# Mutating a minibinder against SpoVG

The target was the bacterial putative septation protein SpoVG.

Target sequence: MEITDIQFRHLNEEGRLRALVSVTFDRTFAVHDIKVIDGPERLFLAMPSRRMPDGRYRDIVHPVGSEMREKLEQAVLKEYRQTVESRNG

Starting binder sequence: SYSEDEIISAIKTVLAQISKDKEPEYPFNPSEYDGMSAAEIVRKGKKDGIIDDLEDFAEIVLEELRRRQ

Co-folded model of the target and the binder:
Amino acid sequence: MEITDIQFRHLNEEGRLRALVSVTFDRTFAVHDIKVIDGPERLFLAMPSRRMPDGRYRDIVHPVGSEMREKLEQAVLKEYRQTVESRNG
Amino acid sequence: SYSEDEIISAIKTVLAQISKDKEPEYPFNPSEYDGMSAAEIVRKGKKDGIIDDLEDFAEIVLEELRRRQ
Repeated sequence: MEITDIQFRHLNEEGRLRALVSVTFDRTFAVHDIKVIDGPERLFLAMPSRRMPDGRYRDIVHPVGSEMREKLEQAVLKEYRQTVESRNG
Repeated sequence: SYSEDEIISAIKTVLAQISKDKEPEYPFNPSEYDGMSAAEIVRKGKKDGIIDDLEDFAEIVLEELRRRQ
């Protein structure tokens, strides 16, 4: 499964939510509202989630396995950094 | 029927619960919200990506306030 497009919305450098992200896989499947979050020690990705009937939040989309999780995170954060440097430049 | 302090306390509790559900590996620090009004806390929770949908958040806060009675 290949990441074929990454688009950022709502770039914000003042809060922990730094961007909303849309990622397209294999040119055929898109996931919206992935978040770039400024965590305590590093930037990380938060997946789209919904509140379930039991009152808890659960991801509605997520990478399966650490390999895909790392691939997605590395690709999105690399593109995020380049995008921010280009705008501030 | 609820004091500002009760509302703020409920809001902070709900933010912590949502943050733990969404990102259990990243500790939530409620002291980042100290000294803020309820409106300021909600704005920060939105800017920090904890609050997605304000209607859902408001319902959860009301549930917490009712639980405390």

All structures and binding changes described here were predicted by computer, not measured in the lab.

## Design 1: E23F

The binder mutation E23F improved predicted binding relative to the starting design. In this loop position, glutamate had rested against the target's F44 alone, whereas phenylalanine reached I37, F44 and A46. These form a hydrophobic patch, which probably suited an aromatic ring better than a charged group. The binder's Y26 lost a hydrogen bond to the target's R42, but E23F came out ahead and was carried forward.

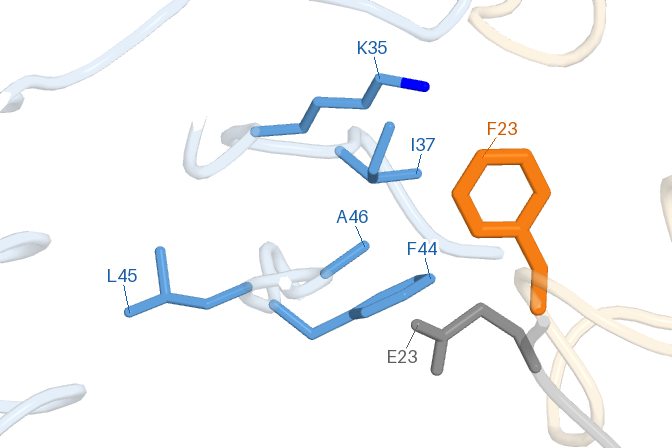
E23F near the target's I37, F44 and A46, with the old side chain in gray, the new one in orange and target residues in blue. Only one of the repeated predictions is pictured each time, with dashes for its possible hydrogen bonds; only those that persist from model to model count as bonds in the text.

## Design 2: K47Y and D48W

K47Y and D48W together produced far looser predicted binding than the best design so far. In the binder's second helix, K47 had formed a salt bridge with the target's E14 and backbone-to-backbone hydrogen bonds with its R16 and L17. The binder's D48 had lain against that same arginine, pairing with its charge and hydrogen bonding to its backbone.

The mutant could not be placed reliably on the target. Two bulky rings may have disrupted this close polar fit, though neither could be blamed individually. Both were dropped.

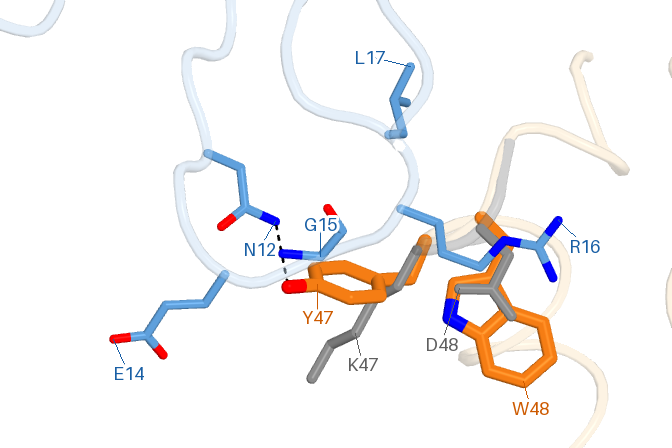
K47Y and D48W beside the target's E14, R16 and L17.

## Design 3: G49E and D52I

With G49E and D52I, the binder was predicted to rank far below the best design so far. Both loop residues had engaged the target's K35, G49 through a backbone hydrogen bond and D52 through a salt bridge. No dependable bound arrangement emerged for the mutant. Replacing glycine restricts a loop's shape, and isoleucine cannot pair with a charge, so either change could have been responsible. Neither was kept.

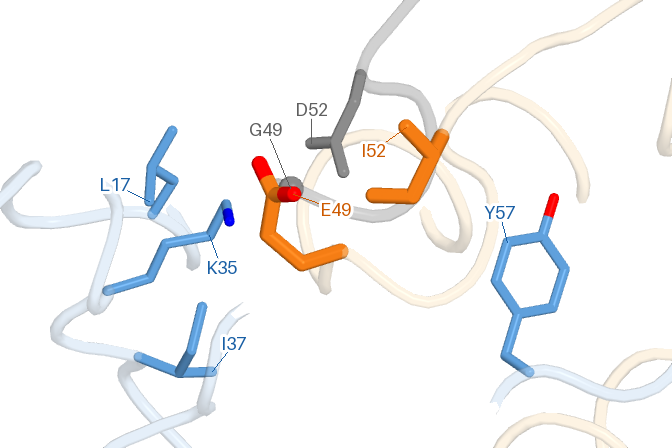
G49E and D52I with the target's L17, K35, I37 and Y57.

## Design 4: Y26F

Y26F left predicted binding about unchanged relative to the best design so far. This binder loop tyrosine had hydrogen bonded to the target's R16 and touched R16, G39, P40 and F44. Phenylalanine retained only the P40 and F44 contacts, suggesting that the hydroxyl and the extra contacts added little overall. Tyrosine stayed.

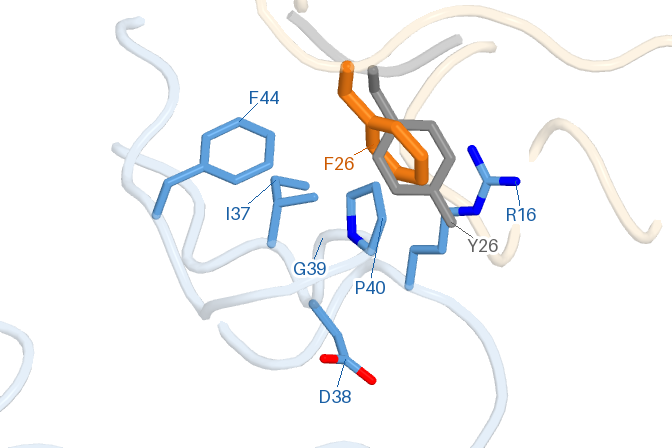
Y26F near the target's R16, G39, P40 and F44.

## Design 5: I60Q

Compared with the best design so far, I60Q gave looser predicted binding and was set aside. In the binder's third helix, isoleucine had nestled against the target's R51 and Y57. Glutamine hydrogen bonded to both but no longer packed against the tyrosine. Elsewhere, the binder's K47 lost its salt bridge and both backbone hydrogen bonds. Polar contacts seemed a poor exchange for isoleucine's nonpolar surface.

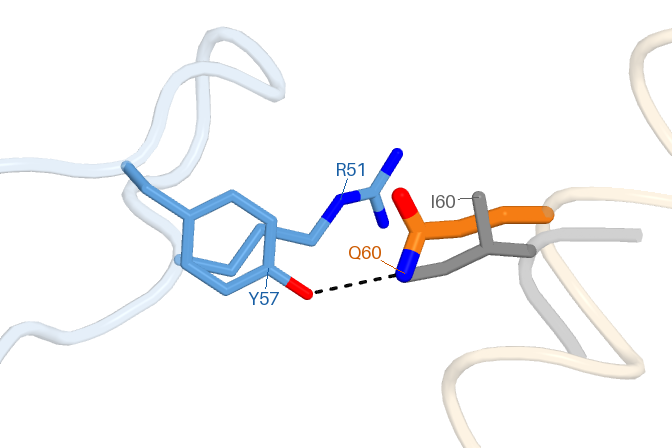
I60Q beside the target's R51 and Y57.

## Design 6: K22H

With K22H, the binder fell far below the best design so far in predicted binding. K22, in its first helix, had leaned on the target's Y57 while sitting close to another positive charge, the target's K35. Histidine relieved that apparent repulsion and hydrogen bonded to the target's S49, but lost the tyrosine contact. Lysine's long, flexible chain may have fitted here in a way the ring could not, and it was retained.

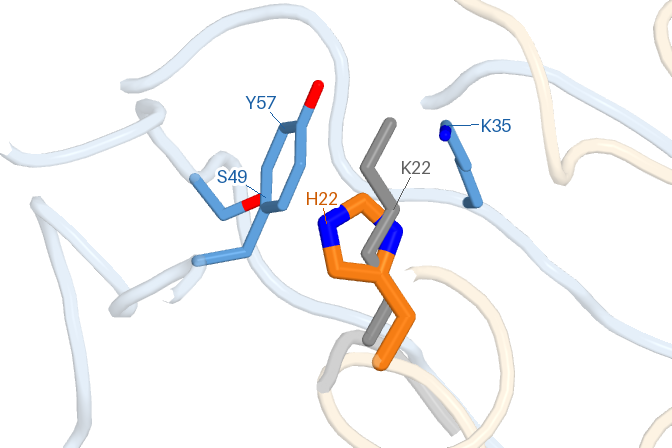
K22H among the target's K35, S49 and Y57.

## Design 7: K22F

K22F weakened predicted binding relative to the best design so far and was also dropped. Phenylalanine removed the positive charge near the target's K35 while staying in contact with its Y57. That may explain why it cost less than histidine, but merely touching the tyrosine was evidently not enough to match lysine.

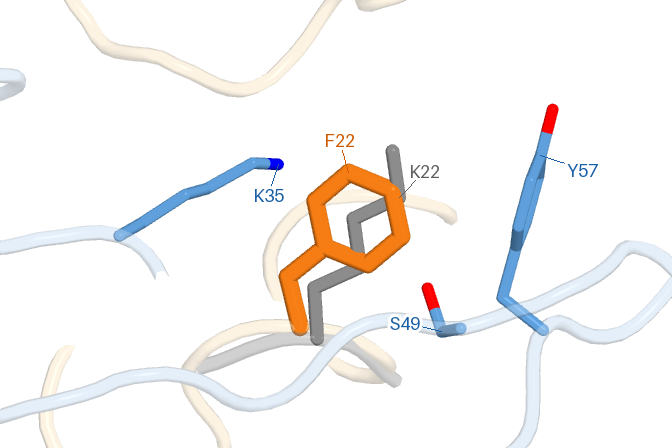
K22F with the target's K35, S49 and Y57.

## Design 8: S19A

S19A produced tighter predicted binding than the best design so far. Neither serine nor alanine made a consistent target contact from this spot in the binder's first helix, so the contacts did not explain the gain. Alanine favors helices more than serine does and may have steadied the one bearing the binder's I18, D21 and K22. S19A was carried forward with E23F.

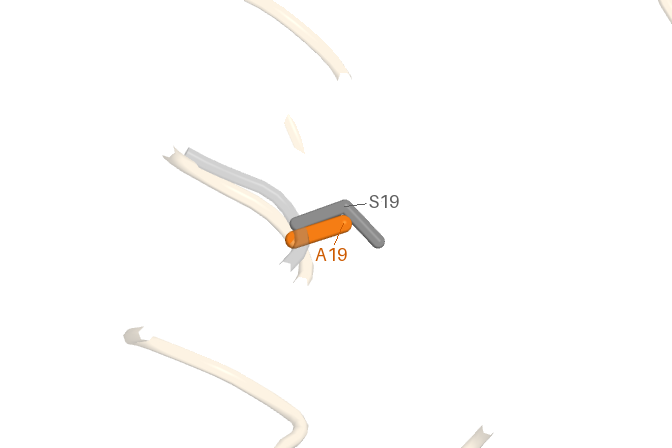
S19A in the binder, with no target residue close enough to be drawn.

## Design 9: K22Q

With K22Q, the binder was expected to rank below the best design so far. Glutamine preserved the contact with the target's Y57 and replaced the like-charge pairing with hydrogen bonds to its K35 and S49. On paper that looked favorable, and the contacts did not account for the loss. Lysine stayed, having outperformed both aromatic and polar replacements.

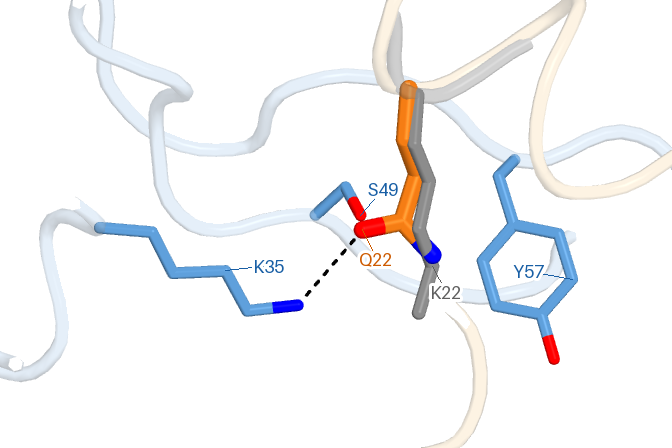
K22Q near the target's K35, S49 and Y57.

## Design 10: I60A

The mutation I60A reduced predicted binding relative to the best design so far and was not kept. Alanine only grazed the target's R51 and no longer reached its Y57. The binder's D56 picked up a contact with that arginine, apparently without making up the difference. Taken with I60Q, this suggested that the position needed both bulk and nonpolar character.

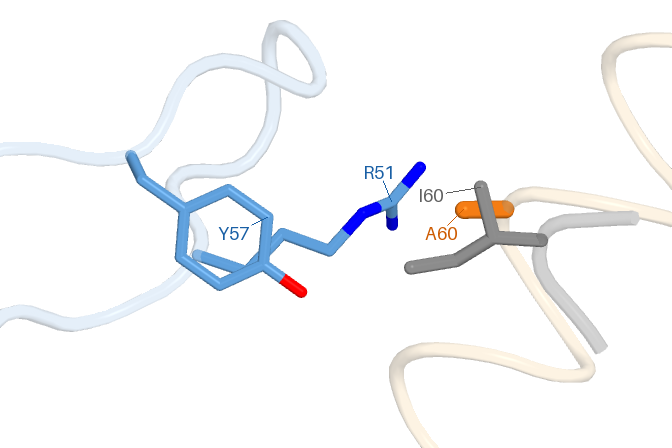
I60A opposite the target's R51 and Y57.

## Design 11: F23M

Set against the best design so far, F23M gave looser modelled binding. Methionine still met the target's I37 and F44 but missed A46. Although it too is hydrophobic, its flexible chain probably covered the patch less fully than a broad, rigid ring. Phenylalanine remained.

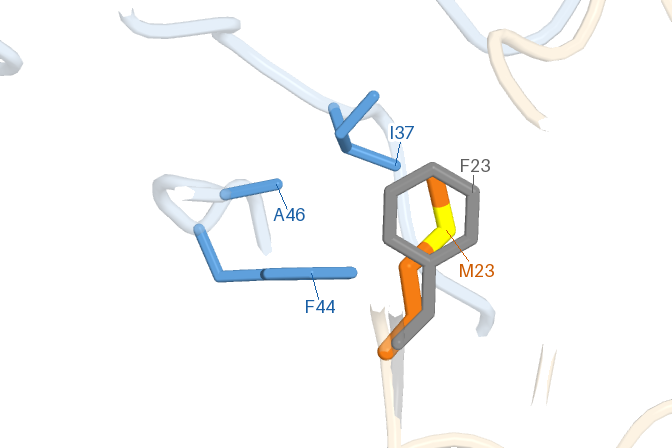
F23M beside the target's I37, F44 and A46.

## Design 12: D52W

With D52W, predicted binding ranked far below that of the best design so far. The mutation removed the binder loop's acidic partner for the target's K35, and the resulting complex was too uncertain for new contacts to be read. Lost charge, added bulk or both could have been the cause. Aspartate was retained.

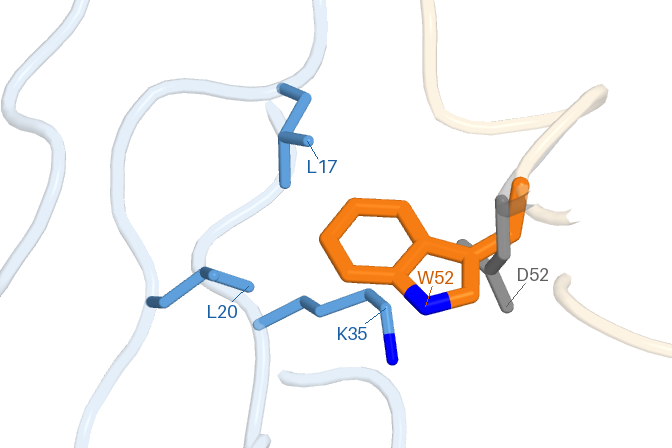
D52W near the target's L17, L20 and K35.

## Design 13: K47L and D56E

K47L and D56E together improved predicted binding relative to the best design so far. At binder position 47, leucine traded the salt bridge with the target's E14 for packing against it, while preserving the backbone hydrogen bonds to the target's R16 and L17. In the binder's third helix, D56 had made no lasting target contact. Glutamate, one carbon longer, reached the target's R51 and Y57 and hydrogen bonded to the tyrosine.

The added reach or the new leucine packing could have helped, but neither mutation was tested alone. Both were carried forward, joining E23F and S19A.

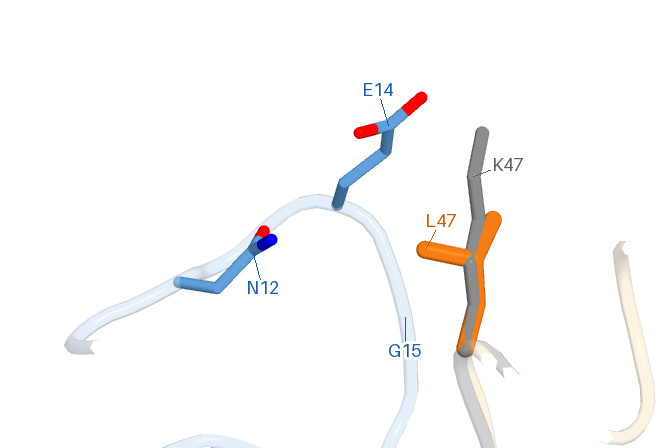
K47L beside the target's N12, E14 and G15.

## Design 14: I18Y and D52E

I18Y and D52E produced much looser predicted binding than the best design so far, and both were discarded. In the binder's first helix, tyrosine touched the target's Y57, as isoleucine had. In the loop, glutamate kept the salt bridge to the target's K35 and also lay against it.

However, the binder's G49 lost its backbone hydrogen bond to that lysine, its K22 no longer sat near it, and its I60 lost contact with the target's Y57. The larger side chains may have shifted their surroundings, though their effects could not be separated.

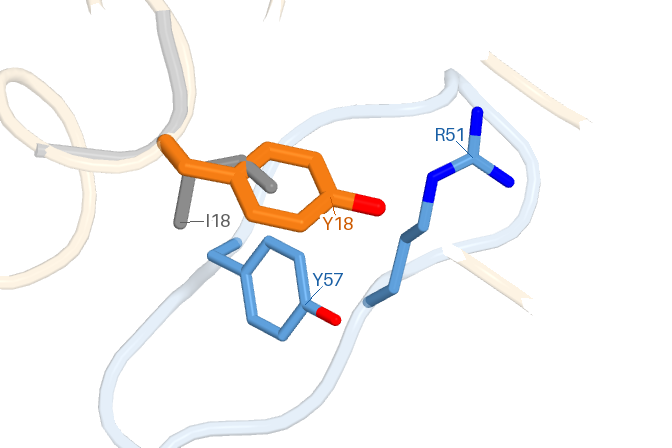
I18Y near the target's R51 and Y57.

## Design 15: D52I

With D52I alone, the binder was predicted to rank far below the best design so far. Isoleucine touched the target's K35 but could not form a salt bridge. Again the binder's G49 lost its hydrogen bond to that lysine, and its K22 was no longer close by. The short, charged aspartate, which was kept, probably helped to align this whole cluster.

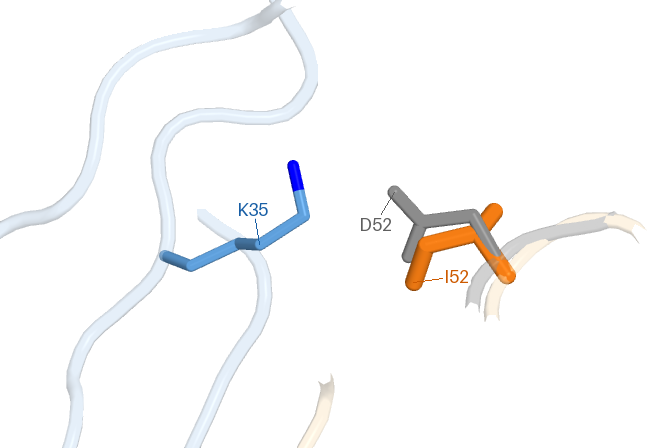
D52I next to the target's K35.

## Design 16: I60E

I60E weakened computed binding relative to the best design so far. Glutamate maintained contact with the target's R51 and Y57, adding a salt bridge to the first and a hydrogen bond to the second. Those bonds may not have repaid the cost of pulling a charged group out of water, in keeping with a preference for nonpolar bulk here. Isoleucine stayed.

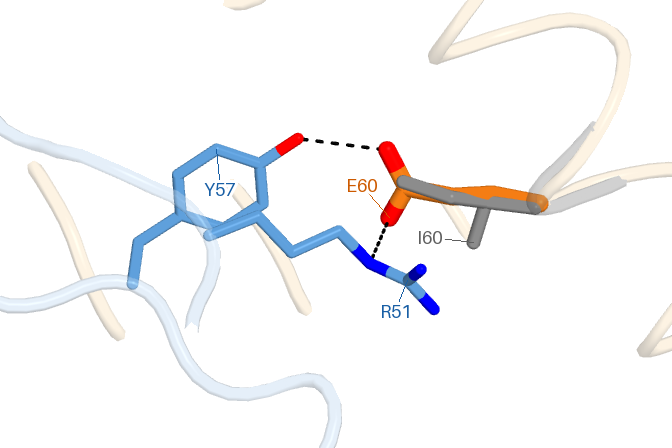
I60E with the target's R51 and Y57.

## Design 17: D21E

Compared with the best design so far, D21E gave far looser predicted binding and was dropped. From the binder's first helix, aspartate had formed a salt bridge with the target's R56 and a hydrogen bond to the backbone of its Y57. Glutamate still touched both residues but made neither bond. The binder's I60 also lost contact with that tyrosine, and its K44 no longer sat near the target's R16. With the charge unchanged, the extra length was the likely problem.

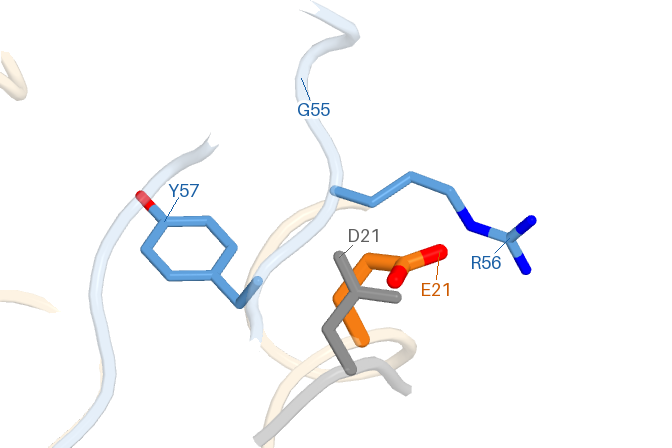
D21E beside the target's G55, R56 and Y57.

## The final design: S19A, E23F, K47L and D56E

The best design overall was design 13. It was predicted to bind far better than the starting binder, with a confidently modelled interface.

Final binder sequence: SYSEDEIISAIKTVLAQIAKDKFPEYPFNPSEYDGMSAAEIVRKGKLDGIIDDLEEFAEIVLEELRRRQ

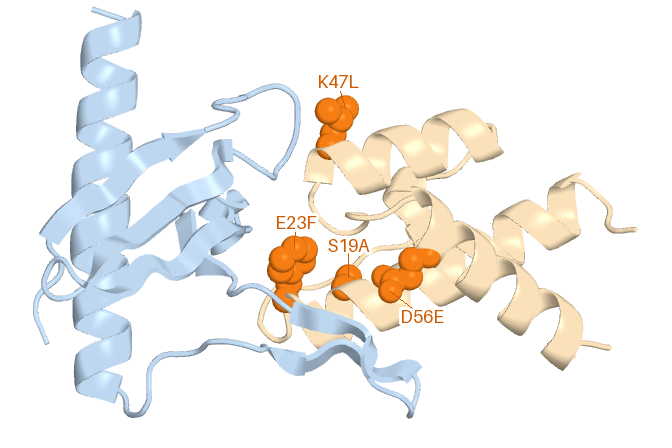
The whole final complex, with the target in pale blue, the binder in pale orange and the side chains changed by S19A, E23F, K47L and D56E as orange spheres.

## What SpoVG wanted from a binder

The predictions favored phenylalanine at binder position 23, covering the target's I37, F44 and A46, and isoleucine at position 60 against its R51 and Y57. They also favored short acidic side chains at binder positions 21 and 52, the first engaging the target's R56 and Y57 backbone, the second its K35, with the binder's G49 backbone alongside. Lysine did best at binder position 22 despite the neighboring positive charge.

The binder's L47 and E56 were favored as a pair, with positions 47 and 48 holding the target's backbone around R16 and L17. Binder position 26 accepted either tyrosine or phenylalanine.

The predictions argued against lengthening the binder's D21, making its D52 hydrophobic, shrinking its I60 or making it polar, and placing large rings at both 47 and 48. At binder positions 22 and 60, they preferred the existing fit to every replacement that offered extra hydrogen bonds.